The binder covers a mostly hydrophobic surface on a short-chain dehydrogenase from Bacillota, made up of an exposed β-strand edge and the helices on either side. It is a 63-residue minibinder that lays a strand along that edge and two helices alongside. All structures and outcomes here come from a structural model and, however plausible, remain unverified predictions.

Target: MSRSRIAVVTGADRGLGLGITKRLLELGWDVFAGSYLADWPELTELRQKEPERLHVIPLDVSSDESVKAASRAVEGKTDRVDVLINNAGIATRYPRTIHEEQVEEELLRIYNVNAVGPMRMAQAFVPLLRAGSGKRMCFVSSEAGSHQPQLSR

Starting binder: MKTIYEIIEEWAEANGIEIIIIKEEERDDLDLQIVEAIEKAAEEAKKKGLIKDVEIRIYPVKN

In silico complex, binder last:
């Protein structure tokens, strides 16, 4: 009897991460969906359709305590993970350059989520990943879309 | 300045994660399922104007 593969997806409460979660479930995977938001309406609806394969966990990759709590929650449900998908990120709403006099706090927040967050996840989940047969860590980055097509079409 | 990927790769080596990315031509069946899920989700996000593009990097985890 073949066992389903198990993924952990960060930033899974909306957007690309929610979409990735949906596609993995369609492929027959078990998914631990890390949600930064406390209100998970799309994940709640999806869990109703996939109650045995979708596990929603609170997860803020900018917080060491949240990441450690998430790893303990996953360990309470499974002894292995095949793939960690680092998707959480802060993009679009913040200025892109320091020359526009961005406050230091905003830059540190972006760095914390986008770089340090994946490192926290990797460190916390390496034991579970070593126990899995997939042994994969995936990093997803995306460029924000434009709703103003007049610029270069 | 180091890119986010350079920082992640240096950290990965220190923690026993393979630092050599799995090249597109070396992707196995598991990698292709991961990529398919991400690319299909990205197409939906592009249609909604949420993203322009996506980059996918997959690294093996050592024992």
């Amino acid at each position: 009897m073949s066992r389903s593969r198990i993924a952990v997806v960060t930033g899974a409460d909306r957007g690309l991460g929610l979409g990735i979660t949906k596609r993995l479930l369609e492929l027959g995977w078990d998914v631990f969906a890390g949600s930064y938001l406390a209100d998970w309406p799309e994940l709640t609806e999806l869990r109703q359709k996939e109650p045995e394969r979708l596990h929603v966990i609170p997860l803020d990759v900018s917080s060491d305590e949240s990441v450690k709590a998430a790893s303990r929650a996953v360990e309470g449900k499974t002894d292995r993970v095949d793939v960690l998908i680092n998707n959480a990120g802060i993009a679009t709403r913040y200025p892109r350059t320091i020359h526009e006099e961005q406050v230091e706090e905003e830059l540190l927040r972006i760095y914390n989520v986008n770089a340090v967050g994946p490192m926290r996840m990797a460190q916390a989940f390496v034991p579970l990943l070593r126990a899995g047969s997939g042994k994969r860590m995936c990093f997803v980055s995306s460029e924000a879309g434009s709703h103003q097509p007049q610029l270069s079409r | 300045m180091k890119t986010i990927y350079e920082i992640i790769e240096e950290w990965a080596e220190a923690n026993g994660i393979e630092i050599i990315i799995i090249k597109e031509e070396e992707r196995d069946d598991l990698d292709l399922q991961i990529v398919e899920a991400i690319e299909k989700a990205a197409e939906e996000a592009k249609k909604k104007g949420l993203i322009k593009d996506v980059e996918i990097r997959i690294y093996p985890v050592k024992n």

Each step changes binder residues in the parent, the best design so far, and its changes are carried forward only if predicted binding improves.

Ile8, in the binder's first helix, and Tyr59, on its pairing strand, touch target Phe139. Tyr59 also makes a backbone hydrogen bond to target Met137, as loop residue Leu50 does to target Gly145. Are Ile8 to Thr, Leu50 to Lys and Tyr59 to Phe together good or bad for binding?

Neither, by prediction. All those contacts survive, perhaps because backbone bonds need no particular side chain.

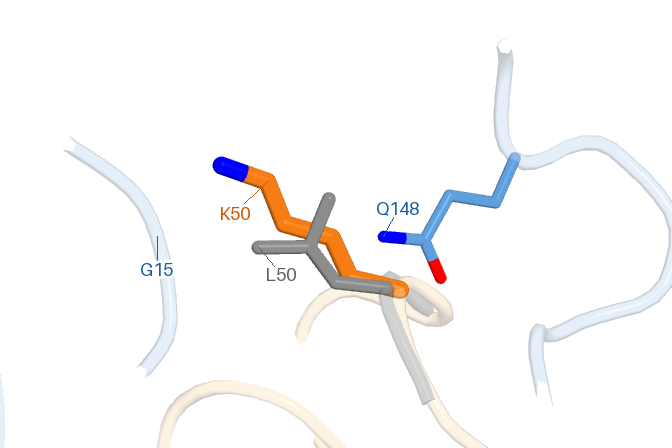
Leu50 to Lys near target Gly15 and Gln148, with the old side chain gray, the new one orange and the target blue. These views use one predicted model apiece and draw its polar contacts as dashes; the text goes by what most predictions agree on, which may be fewer bonds.

Lys40, in the second helix, lies against target Arg23. Would you agree that Lys40 to Glu makes a better binder?

No, predicted binding is about equal. Glu40 forms a salt bridge with that arginine, but binder Glu44 already supplies one, so another may add little.

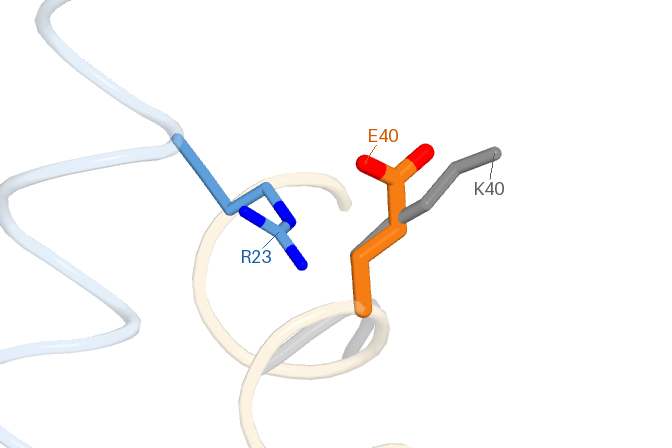
Lys40 to Glu beside target Arg23.

Tyr59 pairs with target Met137 and rests on Phe139. Does Tyr59 to Phe alone give a stronger binder, a weaker one, or no change?

A weaker one, in the model. Both contacts persist, while target Met137 trades binder Ile17 for Val61. The contacts do not explain why losing the hydroxyl hurts here but passes in the first step.

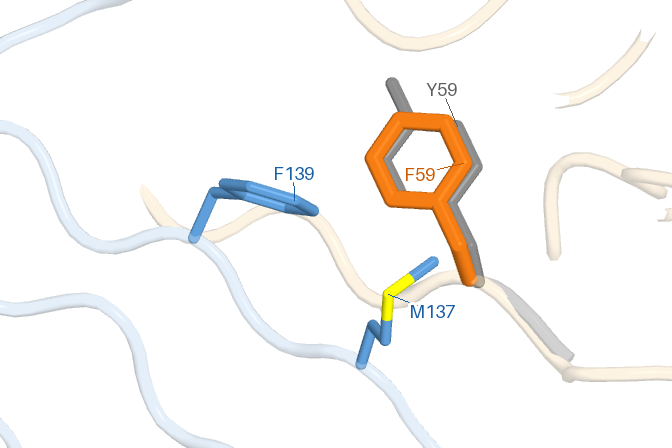
Tyr59 to Phe with target Met137 and Phe139.

On the strand, Glu55 and Arg57 pair with target Ser141 and Phe139, and Ile58 touches target Arg136 and Cys138. What would you expect from Glu55 to His, Arg57 to Phe and Ile58 to Glu?

Expect much weaker binding. The pairing holds and Phe57 meets target Phe139, but Glu58 loses Arg136. A charge in this hydrophobic position may be costly, though the three changes cannot be separated.

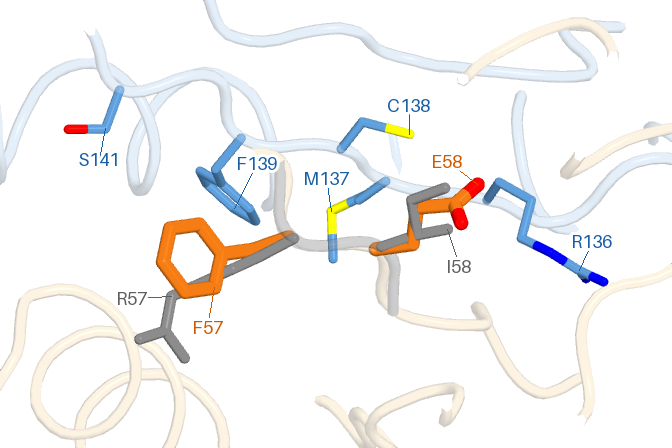
Arg57 to Phe and Ile58 to Glu along target Arg136 to Phe139 and Ser141.

Val61, at the strand's end, touches target Leu129, Lys135 and Arg136. Is Val61 to Leu likely to hurt the interaction?

No, it is predicted to help, and this design becomes the parent. Leu61 keeps its backbone bond to target Lys135 and exchanges Arg136 for Met137, while binder Pro60 picks up Arg136. The longer side chain probably fills the hydrophobic space between target Leu129 and Met137 better.

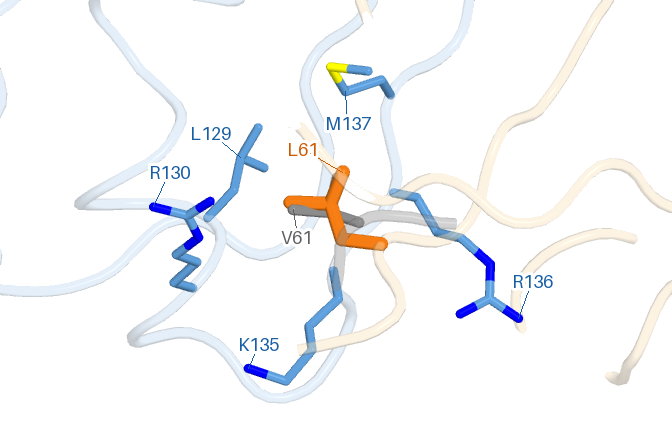
Val61 to Leu among target Leu129, Lys135, Arg136 and Met137.

Ile58 sits against target Arg136 and Cys138. What consequence does Ile58 to Ala have?

Predicted binding becomes far weaker. Alanine only grazes target Met137 and Cys138, and its lone methyl group probably leaves a gap.

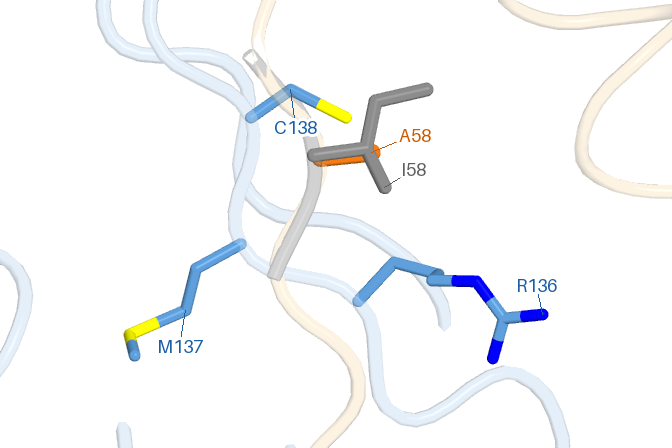
Ile58 to Ala facing target Arg136, Met137 and Cys138.

Leu61 nestles among target Leu129, Lys135 and Met137. Is Leu61 to Tyr good or bad?

Neither, the model suggests. Tyrosine adds a hydrogen bond to the backbone of target Leu129 and swaps Met137 for Arg136, while the binder's first helix rearranges its contacts. Gains and losses may cancel.

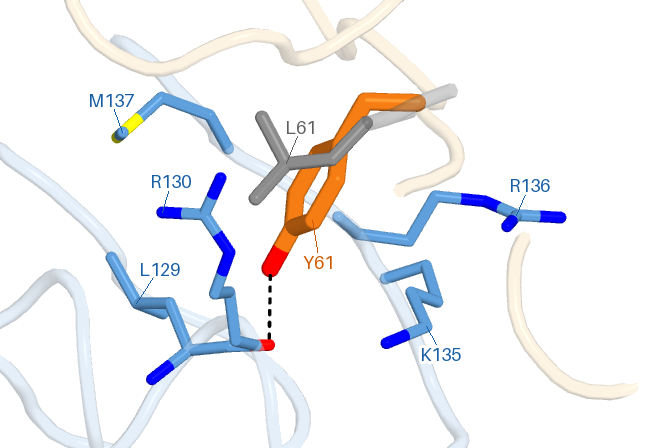
Leu61 to Tyr among target Leu129, Lys135, Arg136 and Met137.

Ile8 leans on target Phe139. Is it fair to claim that Ile8 to Val improves on the parent?

No, it is predicted to bind worse. Valine touches both target Met119 and Phe139, so contacts alone do not explain this. Lost bulk might, although the similarly small threonine was tolerated alongside other changes.

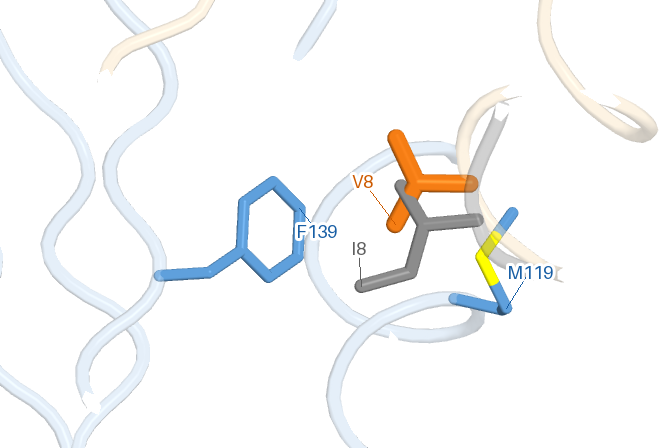
Ile8 to Val with target Met119 and Phe139.

Loop residue Asp28 forms a salt bridge with target Arg136, which Ile58 also touches, and Gln33 in the second helix hydrogen-bonds to target Trp29. Where do Asp28 to Ser, Gln33 to Leu and Ile58 to Lys belong: stronger, weaker or unchanged?

Far weaker by prediction, with no reliable placement of the binder to inspect. Removing an acid and adding a positive charge near the arginine could be responsible, but no change is isolated.

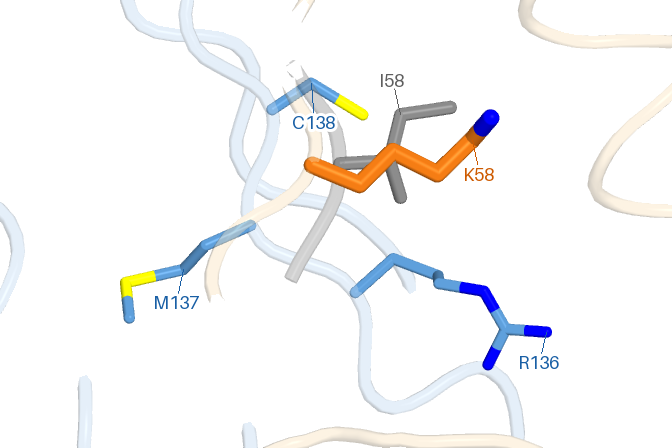
Ile58 to Lys with target Arg136, Met137 and Cys138.

Ile56, on the strand, only brushes target Cys138 and Phe139. What should we expect from Ile56 to Val?

Expect roughly unchanged binding. Valine is just as marginal a contact, so the missing carbon probably matters little.

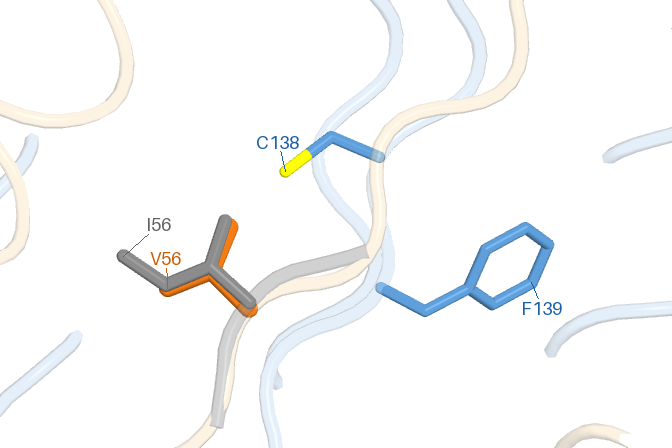
Ile56 to Val near target Cys138 and Phe139.

Arg57 meets target Phe139 through a backbone hydrogen bond. Could you tell me whether Arg57 to Tyr hurts?

Yes, the model says it does. Tyrosine keeps the bond and adds side-chain contact with that phenylalanine, leaving the decline unexplained.

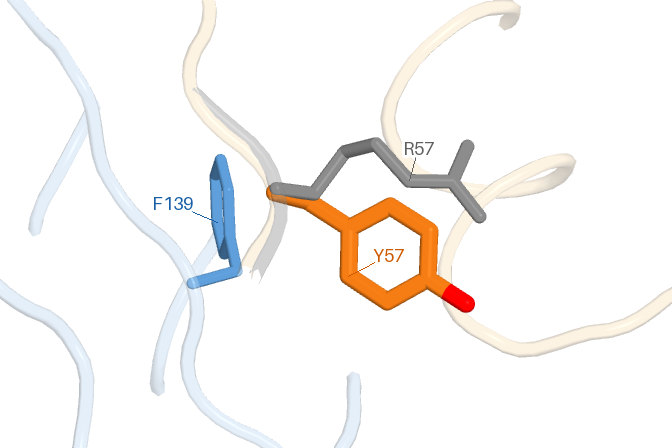
Arg57 to Tyr beside target Phe139.

Leu30, early in the second helix, fits against target Arg5, Trp29 and Gly134. What does Leu30 to His do to binding?

It becomes much weaker in the model. Histidine hydrogen-bonds to target Arg5 and still touches Trp29, but loses Gly134, and binder Ile34 loses target Arg136. A polar ring probably fits this niche less well than leucine.

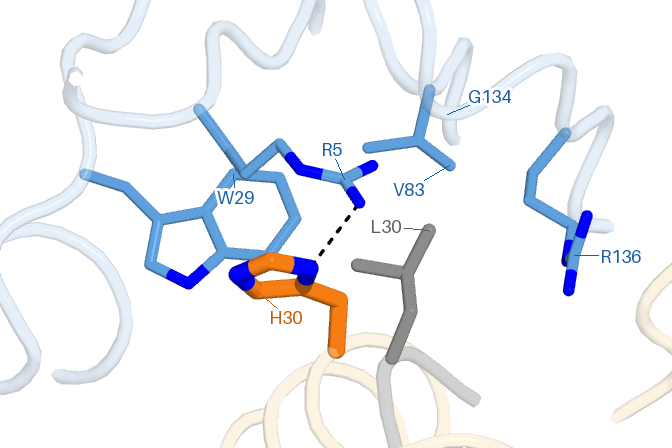
Leu30 to His among target Arg5, Trp29, Val83, Gly134 and Arg136.

Gly16, in the loop after the first helix, scarcely reaches target Arg130. Good or bad: Gly16 to Leu?

Bad, by prediction. Leucine finds no lasting partner, and neighboring Ile17 loses target Val126. The turn may need a backbone shape that glycine adopts more easily.

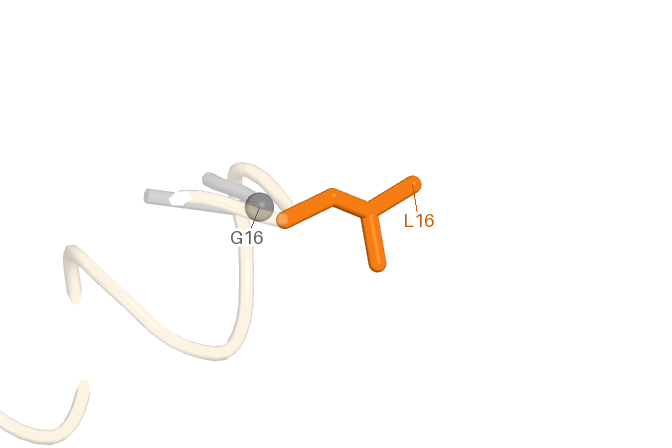
Gly16 to Leu, with no target residue close enough to be drawn.

Asp53, Glu55 and Arg57 pair through their backbones with target Glu143, Ser141 and Phe139. Suppose Asp53 to Leu, Glu55 to Trp and Arg57 to Trp are claimed to make a better binder: do you agree?

Disagree; predicted binding is far worse. The pairing survives and all three side chains gain contacts along the target strand, but binder Tyr5 loses target Phe139. So much bulk may crowd this face of the sheet.

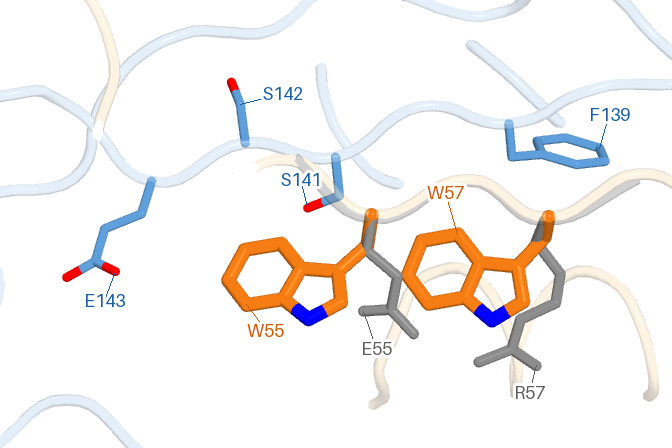
Glu55 to Trp and Arg57 to Trp over target Phe139, Ser141, Ser142 and Glu143.

In the first helix, Ile4 touches target Asn114 and Ala115, and Tyr5 touches target Phe139, the strand partner of Arg57. Would you sort Ile4 to Thr, Tyr5 to His and Arg57 to Val as stronger, weaker or unchanged?

Much weaker, as computed. Thr4 bonds to the backbone of target Asn114 and shifts toward Pro118 and Phe139, His5 has no consistent contact, and Val57 stays paired. A more polar helix face may suit this hydrophobic patch poorly, though blame cannot be assigned.

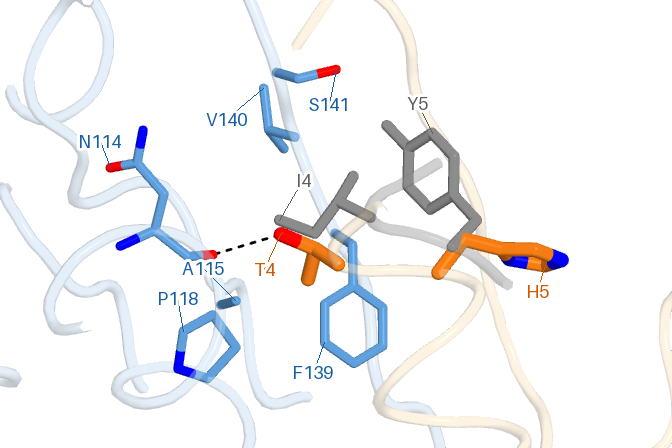
Ile4 to Thr and Tyr5 to His near target Asn114, Ala115, Pro118 and Phe139.

Ile58 still bears on target Arg136 and Cys138. What would you expect of Ile58 to Leu?

Expect far weaker binding. Leucine keeps only Cys138, and binder Leu61 loses target Leu129. The two side chains are the same size, so shape probably matters: isoleucine branches at its β-carbon, which suits a strand.

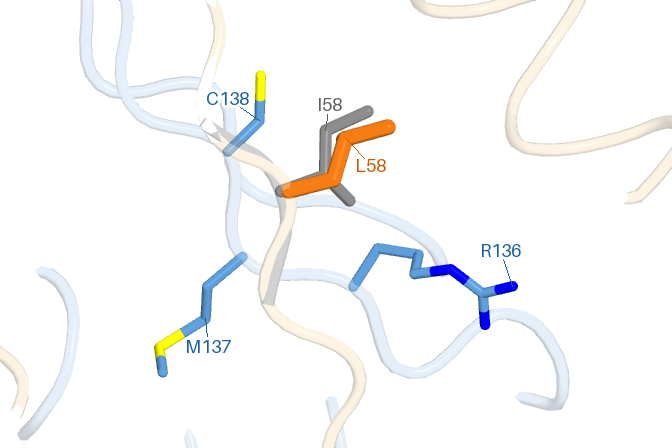
Ile58 to Leu facing target Arg136, Met137 and Cys138.

In the second helix, Ala41 lies on target Gly19 and Ile20 and Ala42 skims target Leu16, while loop residue Ile51 touches target Ser142. Are Ala41 to Leu, Ala42 to Lys and Ile51 to Val likely to hurt?

Yes, predicted binding falls sharply. Leu41 adds target Leu16, but Lys42 and Val51 make only glancing contact, and binder Ile38 loses target Val140. Larger side chains may wedge the helices apart, though the shortened Val51 could also contribute.

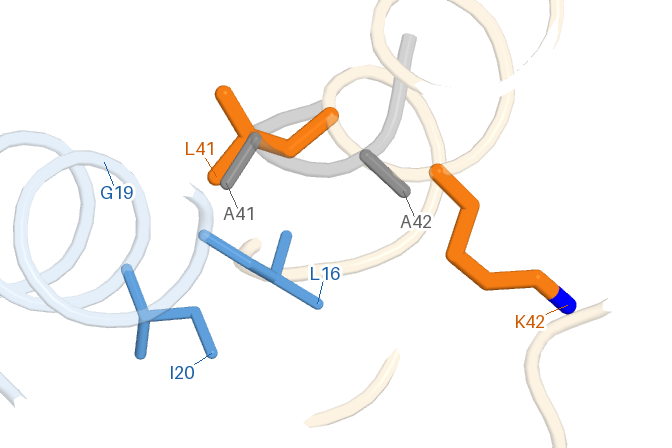
Ala41 to Leu and Ala42 to Lys against target Leu16, Gly19 and Ile20.

Tyr5 touches target Phe139, Arg57 pairs with it, and Pro60 on the strand touches target Arg136. What follows from Tyr5 to Met, Arg57 to Tyr and Pro60 to Leu?

Predicted binding becomes stronger, making this the new parent. Met5 and Tyr57 both rest on target Phe139, and Leu60 reaches Lys135 as well as Arg136. Tyr57 hurt alone, so its companions matter. Flexible methionine may make room for the ring, or replacing proline may relax the strand.

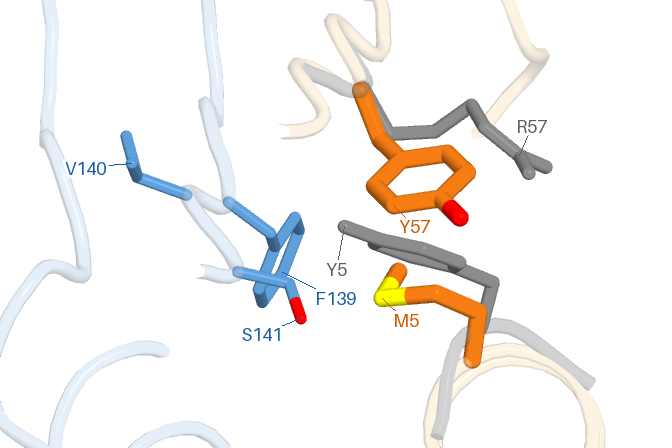
Arg57 to Tyr and Tyr5 to Met beside target Phe139, Val140 and Ser141.

Gln33 now hydrogen-bonds to target Arg5 and Trp29, strand residue Lys52 forms a salt bridge with target Glu143, and Ile58 touches target Arg136. Are Gln33 to Glu, Lys52 to Arg and Ile58 to Val good or bad?

Neither, by prediction, so the parent stays. Glu33 keeps only Trp29. Arg52 retains the bridge and bonds to the backbone of target Ala144, but approaches the like-charged target Arg93. Val58 makes only light contact, yet may be tolerated because it is β-branched like isoleucine.

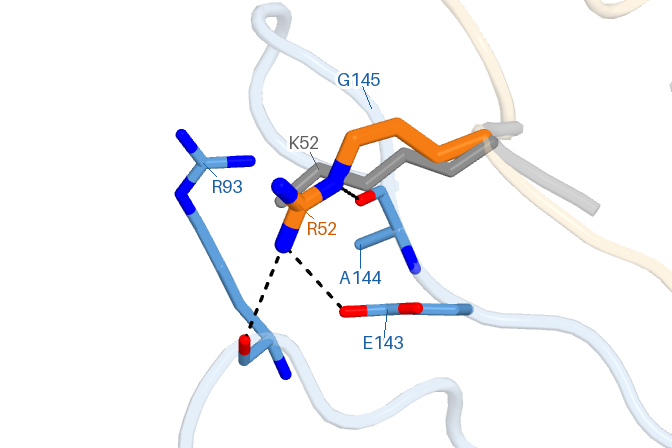
Lys52 to Arg among target Arg93, Glu143, Ala144 and Gly145.

The best design carries Tyr5 to Met, Arg57 to Tyr, Pro60 to Leu and Val61 to Leu. It is predicted to bind far better than the start, with a confidently modelled interface.

Final binder: MKTIMEIIEEWAEANGIEIIIIKEEERDDLDLQIVEAIEKAAEEAKKKGLIKDVEIYIYLLKN

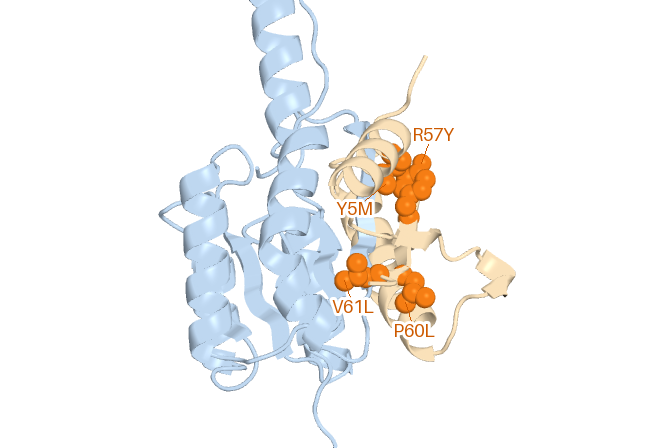
The final complex, with the target pale blue, the binder pale orange and side chains that differ from the start as orange spheres.

What does this target want from a binder? The predictions favor a strand paired with the target from Lys135 to Glu143, with a β-branched hydrophobic residue at binder position 58 and leucine or tyrosine at 61. Around target Phe139 they favor binder Ile8 and Tyr59, with Met5 and Tyr57 adopted together with Leu60. They also favor keeping Leu30 against target Trp29 and Gly16 in the turn. With less certainty, they support hydrophobic Ile4, small residues at 41 and 42, and the acids Asp28 and Asp31 beside target Arg136.

The predictions argue against alanine, leucine or probably a charge at 58, histidine at 30, and massed bulk at 53, 55 and 57. An extra salt bridge, hydrogen bond or aromatic contact does not by itself promise better predicted binding.